A binder for this site on FlgB, a flagellar basal body rod protein from Anaerosporobacter, faces a mixed chemical problem. It has to cover a long, largely hydrophobic helical surface while accommodating the tyrosines and charged side chains scattered across it.

The target sequence: MILSDAYNYINVTGQAAAASKMRSTVIANNIANVDTPNYKRQDVKFESLLAAQMSGGGSLDSKIASMDLARLNAQVYTDNANLSYRSDGNNVDISTESSYYAQSQLKYNTLVDYMNRGFSAIKIAMGK

The starting design, a 92-residue minibinder with two long helices: DEELEEELEEIEEEIEEAILKFLRVLFLVVFKVLMPDDDDDDEDPDEALELIKKRIKPPNSIFDKALNNFMKEVEELLEEKEEVEEEMEEED

Predicted complex (target, then binder):
């Protein structure tokens, strides 16, 4: 049934946008804590989770239908792999973090633009 | 008239298929925006930002082309639907 497949795509696409927004929020919090002693930057693991569920055989429709939305929820993690040498134990590099923020915001704003324009066109097709 | 009702159902199915086709493309575009270009993970974050900008740059983006094609198809199908509906009114 075409309506069932359509809802599956809408749900997965919406979850991707939500995860992208969460990442922007987490990075903004890192920037706000650039002066907090012992603060460790956080990030969101989403793209690899999505990529893992897109790998393998099968049609796109079947992958989207079987997508586990609960597992696509953005996972906030503490990034210890980028430890900086700061005397206060903080690992936020404001220059690098600002670039991460710009990247995340650009991705999110683009997704929102595409979804808004795409869903408006779909409403027209449905006679709304 | 059963023949006109069948035409109307066929047009509505074509609209639904066009919507699903567009949703597939929309998701693939979203997926491409989210995924890094493979070899840029270890590079300067500012350079990664510029690659993202290139990926999404209008007006020749994959999304803009897909949206325009979808809207053209929808416009044609809605015109066909209106013609069938007018014929159904004339036969009443």
């Amino acid at each position: 049934m075409i309506l069932s497949d359509a809802y599956n795509y809408i749900n997965v696409t919406g979850q991707a946008a939500a995860a992208s927004k969460m990442r922007s929020t987490v990075i903004a919090n890192n920037i706000a804590n650039v002066d907090t002693p012992n603060y460790k930057r956080q990030d969101v693991k989403f793209e690899s989770l999505l990529a893992a569920q897109m790998s393998g055989g099968g049609s796109l429709d079947s992958k989207i239908a079987s997508m586990d939305l609960a597992r696509l929820n953005a996972q906030v993690y503490t990034d210890n792999a980028n430890l900086s040498y700061r005397s206060d134990g903080n690992n936020v590099d404001i220059s690098t973090e600002s670039s991460y923020y710009a990247q995340s915001q650009l991705k999110y704003n683009t997704l929102v633009d595409y979804m808004n324009r795409g869903f408006s066109a779909i409403k027209i097709a449905m006679g709304k | 008239d059963e023949e006109l009702e069948e035409e109307l159902e066929e047009i509505e199915e074509e609209i639904e298929e066009a919507i699903l086709k567009f949703l597939r493309v929309l998701f693939l575009v979203v997926f491409k925006v989210l995924m890094p270009d493979d070899d840029d993970d270890d590079e300067d974050p500012d350079e990664a930002l510029e690659l993202i900008k290139k990926r999404i740059k209008p007006p020749n983006s994959i999304f803009d082309k897909a949206l325009n094609n979808f809207m053209k198809e929808v416009e044609e199908l809605l015109e066909e639907k209106e013609e069938v509906e007018e014929e159904m009114e004339e036969e009443d």

All structures and effects described here are computational predictions of the binding interface, not measurements. Mutations are always in the binder, and each candidate is compared with the parent sequence, the best design up to that point.

How would you describe the impact of L20K/F63R on binding?

Prediction: Negative, most likely, so the parent sequence stays. On the first helix, L20 covers target I2, D5 and Y9, whereas lysine reaches only D5, forming a salt bridge. On the second, F63 lies against target Y114 and R117. Arginine there hydrogen-bonds to Y114 but brings positive charge close to R117. Lost packing and repulsion may outweigh the new polar bonds.

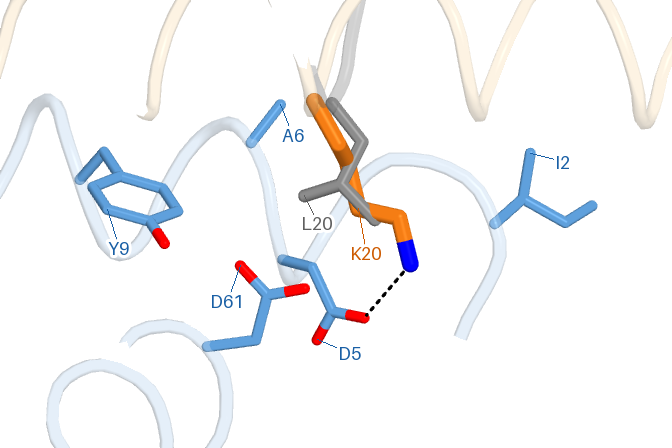
L20K near target I2, D5 and Y9, with the old side chain gray, the new one orange and target residues blue. Here and below, any dashes link polar atoms that lie close in one sampled model; only those that persist from model to model count as bonds in the text.

Does L23A/F31Y favour or disfavour binding to the target?

Prediction: It favours binding, and this candidate becomes the parent sequence. Both first-helix positions actually touch less. A23 keeps target A6 but gives up Y9, I10 and I122, while Y31 keeps target L50 and M54 but loses A51. Nearby, binder E16 and I19 gain target L3, and binder L20 gains target A6. The helix may sit slightly differently, but neither mutation can be credited alone.

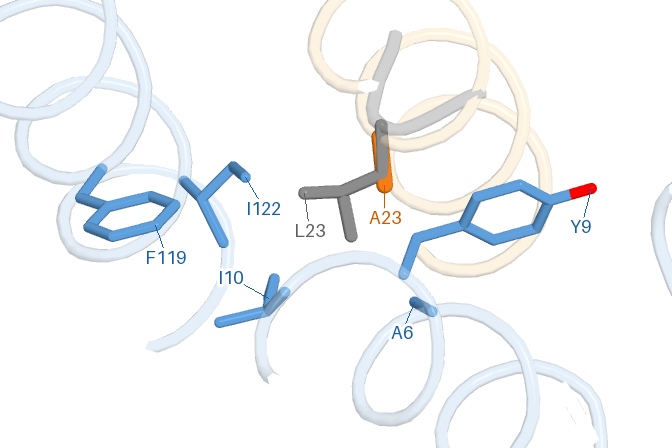
L23A beside target A6, Y9, I10 and I122.

What does F27V/M71T do to how well the binder recognises the target?

Prediction: Recognition suffers, and both mutations are dropped. F27 spans target Y9, V12, M54 and I64, but the shorter valine reaches only Y9 and V12. M71 only grazes target A121, and threonine makes no lasting contact. The missing ring in that hydrophobic patch is the likelier cost.

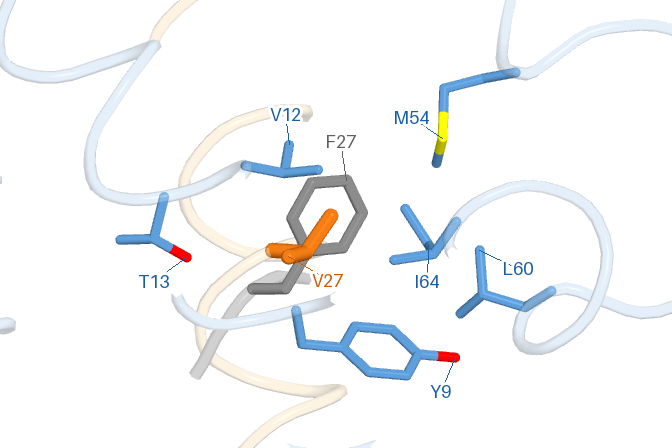
F27V among target Y9, V12, M54 and I64.

What impact does F22L/L78Q have on binding?

Prediction: Negligible, most likely, so the parent sequence stands. F22 rests on target G118 and I122, which leucine only brushes. Glutamine at 78 trades packing against target K128 for a hydrogen bond to the target's I124 backbone. The changes may offset each other, or both may be minor.

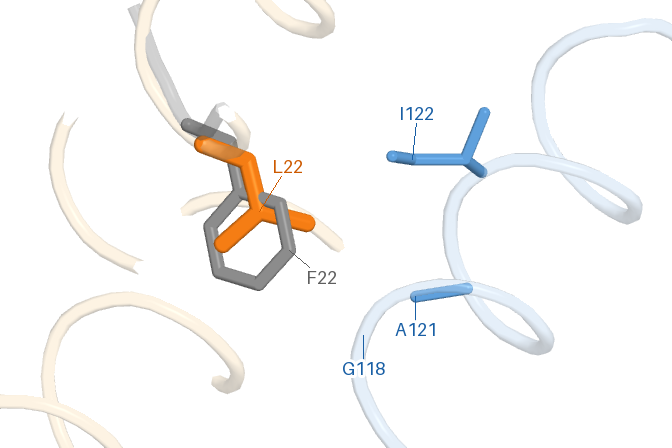
F22L next to target G118, A121 and I122.

Is binding favoured or disfavoured by R24M/F70Y?

Prediction: It is strongly disfavoured, and the candidate is set aside. Methionine at 24 still lies on target Y9 but cannot reproduce arginine's salt bridge with target D61. F70 packs against target A121 and I122, while tyrosine finds no stable contact, perhaps because its hydroxyl suits that nonpolar spot poorly. Either loss could be responsible.

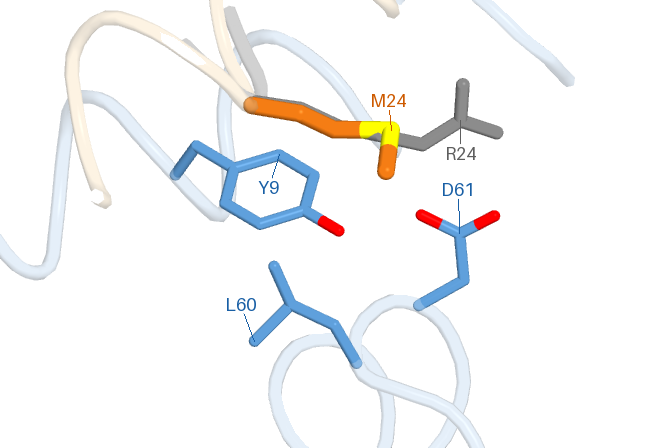
R24M with target Y9, L60 and D61.

How does F22L/L26S/V33W/R55E affect recognition of the target?

Prediction: Recognition suffers badly, and the parent sequence is kept. Serine at 26 abandons leucine's contacts with target Y114 and F119. Tryptophan at 33 keeps target K107 and T110 but loses L111, and neighbouring binder L34 loses both its L111 contact and its backbone hydrogen bond to K107. R55E removes a positive charge near target K107, evidently without making up the loss. F22L again loosens its contacts, but it was tolerated earlier, so suspicion falls mainly on positions 26 and 33.

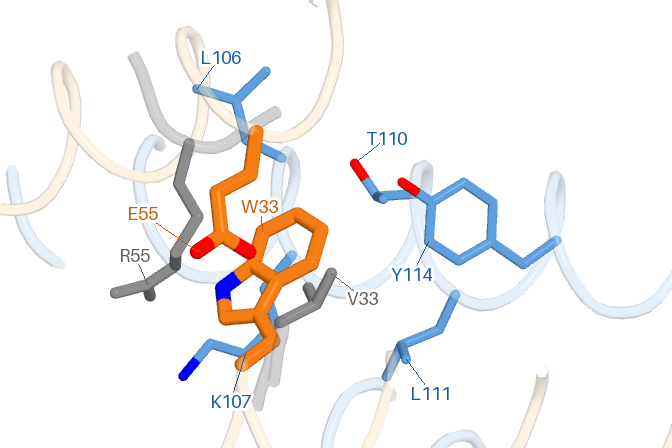
V33W and R55E around target K107, T110, L111 and Y114.

How would you describe the impact of N60T/E90A?

Prediction: Positive, most likely, and both mutations carry forward. N60 has no consistent partner, whereas threonine packs against target Y114 and hydrogen-bonds to it, including through the backbone. Binder V33 also gains Y114. Position 90 stays off the interface, making T60 the more plausible contributor, although it is not tested alone.

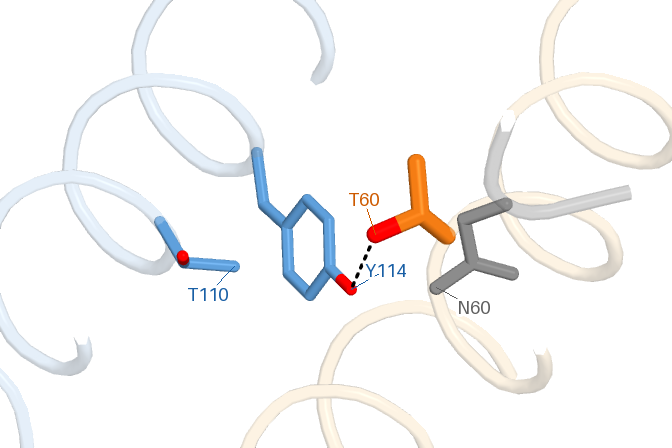
N60T near target T110 and Y114.

Does E17K/P36A/I52V/P59S favour or disfavour binding?

Prediction: It favours binding, giving a new parent sequence. P59 only skims target Y114, while serine hydrogen-bonds to it; unlike proline, serine has both a hydroxyl and a backbone NH to offer. K17 keeps the contact with target I2, and V52 keeps target Q103 but lets go of L106 and K107. Position 36 makes no lasting contact either way, yet adjacent binder D37 gains salt bridges with target R23 and K107. How the benefit divides among the mutations is unresolved.

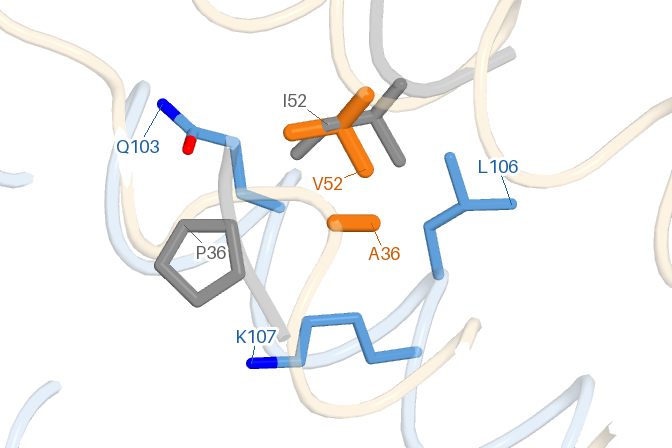
I52V and P36A with target Q103, L106 and K107.

What is the effect of D37E/D40E on recognition?

Prediction: Recognition looks essentially the same, so the aspartates remain. E37 loses the salt bridges with target R23 and K107, but also escapes the like charge of target E47. In the loop, position 40 loses a faint contact with target Q103. Those salt bridges seem to add little on balance.

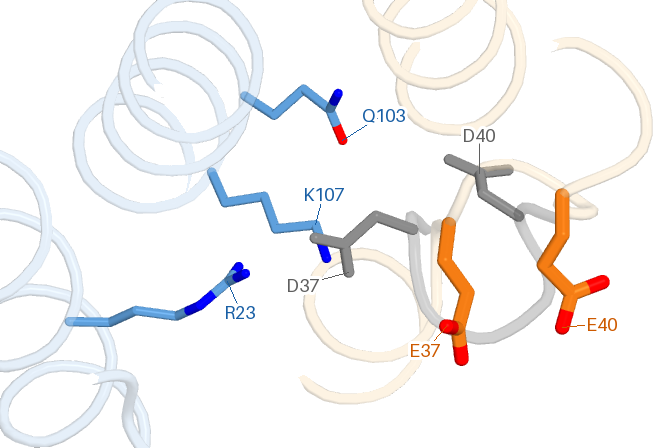
D37E and D40E near target R23, Q103 and K107.

What impact does A23L/A48K have on binding?

Prediction: Negligible, most likely, and neither is adopted. Restoring leucine at 23 recovers target I10 and I122, but binder K17, I19 and L20 lose contacts with target I2, L3 and A6, respectively. This looks like an even trade. Lysine at 48, like alanine, hardly reaches target Q103.

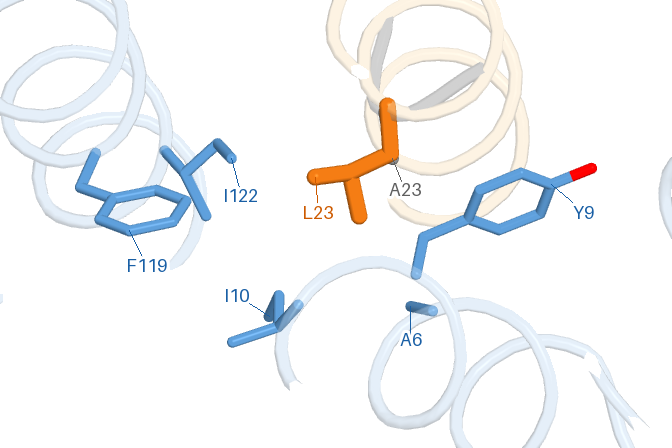
A23L beside target A6, Y9, I10 and I122.

Would L20K/R24K/I56M/S59N favour or disfavour binding?

Prediction: It disfavours binding, so the parent sequence holds. K20 forms salt bridges with target D5 and D61 but gives up leucine's packing on A6 and Y9. K24 preserves the bridge to target D61, and M56 touches the same residues as isoleucine. N59 keeps a hydrogen bond to target Y114 but loses the backbone one. L20K again appears in a losing candidate, suggesting that charge is a poor substitute for packing there.

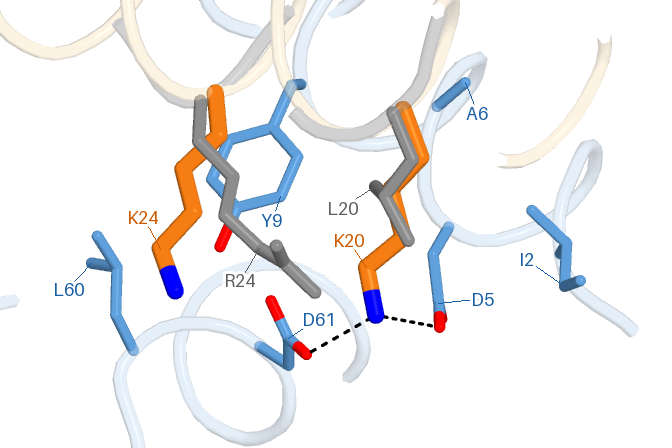
L20K and R24K among target D5, A6, Y9 and D61.

How does R24V/A48L/F63A/F70Y change recognition?

Prediction: Recognition suffers greatly, and the candidate is discarded. V24 loses the salt bridge with target D61. A63 keeps only a trace of phenylalanine's contact with target Y114 and none with R117 or G118. Y70 once more leaves target A121 and I122. L48 packs against target Q103, apparently small compensation for these combined losses.

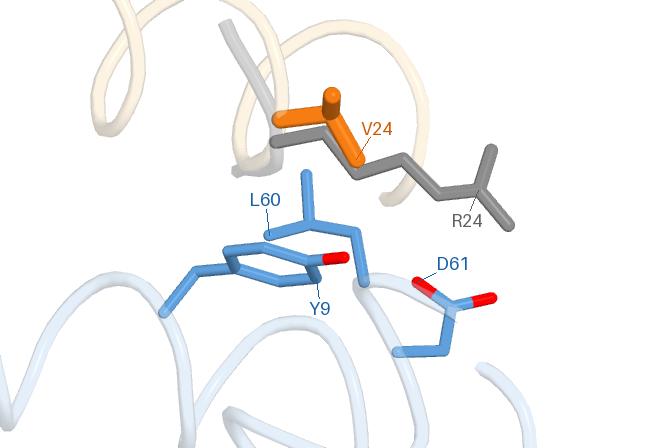
R24V with target Y9, L60 and D61.

How would you describe the impact of E13D/A48I/V52N/F63I?

Prediction: Strongly negative, most likely, so nothing carries forward. Isoleucine at 63 holds target Y114 but loses R117 and G118, and binder S59 loses a hydrogen bond to Y114. N52 has a weaker hold on target Q103 than valine, while I48 now packs there. Position 13 stays marginal beside target I2. Arginine, alanine and isoleucine at 63 all appear in poorer candidates, hinting that a flat ring matters.

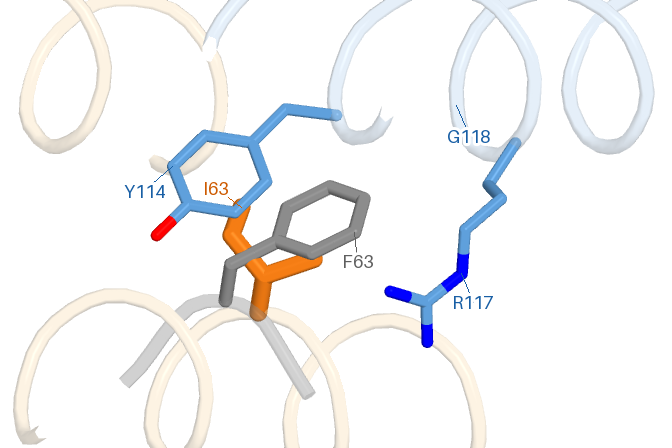
F63I against target Y114, R117 and G118.

Does A23L/V74A favour or disfavour binding?

Prediction: It does neither, and the parent sequence is retained. L23 again gains target I10 and I122 while its neighbours lose target L3 and A6. Alanine at 74 still touches target A125, as valine does. With leucine neutral twice, position 23 appears to accept either size.

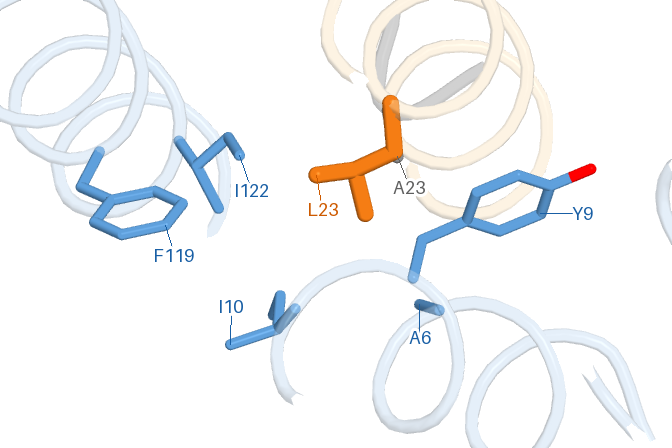
A23L with target A6, Y9, I10 and I122.

What does A48K/E82A do to recognition?

Prediction: Recognition looks essentially unchanged, so both are left out. K48 lies against target Q103 more firmly than alanine does, and position 82 has no steady partner in either form. Extra contact at this polar edge seems to be worth little.

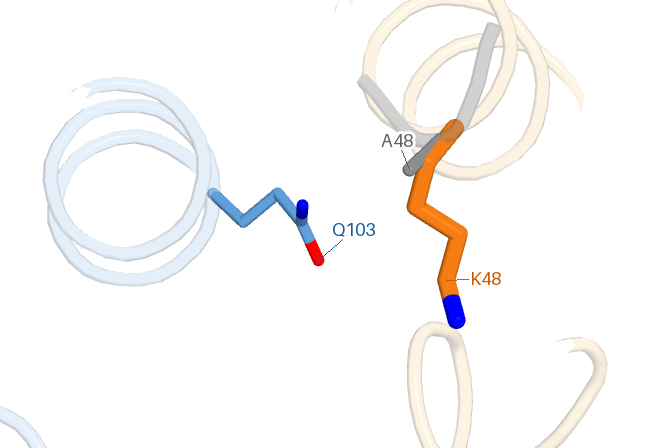
A48K beside target Q103.

What impact does E6K/M35N have on binding?

Prediction: Negligible, most likely, leaving the parent sequence in place. Position 6 stays clear of the target. M35 packs against target E47 and A51, whereas asparagine only brushes E47, suggesting this packing is dispensable.

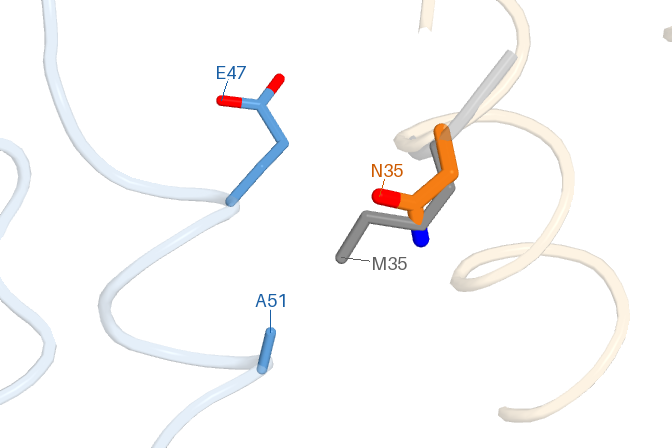
M35N near target E47 and A51.

The best design carries E17K/L23A/F31Y/P36A/I52V/P59S/N60T/E90A. It has a confidently modelled interface and is predicted to bind far better than the starting design.

Its sequence: DEELEEELEEIEEEIEKAILKFARVLFLVVYKVLMADDDDDDEDPDEALELVKKRIKPSTSIFDKALNNFMKEVEELLEEKEEVEEEMEAED

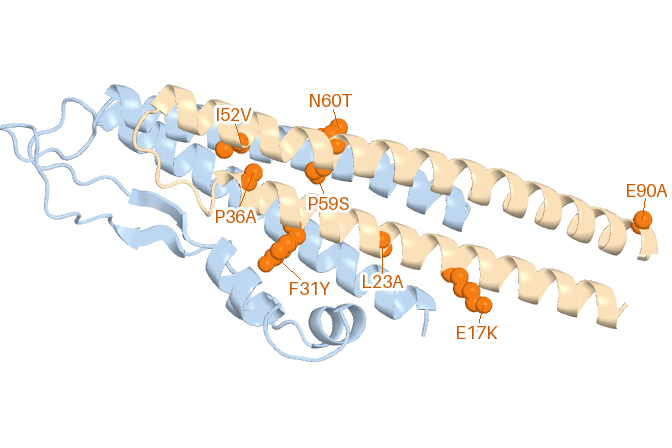
The final complex, with the target pale blue, the binder pale orange and side chains that differ from the start as orange spheres.

What does this target want from a binder? Because mutations come in groups, each preference is an inference. The predictions favour a hydrophobic core: binder L20 over target Y9, F27 reaching target M54 and I64, L26 and a compact V33 around target Y114 and L111, F63 against target Y114 and R117, and F70 on target A121 and I122. Around that core, they favour a positive side chain at 24 for target D61, and small hydroxyl-bearing residues at 59 and 60 for target Y114.

Binder positions 23, 35, 37, 48 and 74 look more forgiving. The predictions argue against putting charge at 20, shrinking 26 or 27, enlarging 33, removing the ring at 63 or adding a hydroxyl at 70.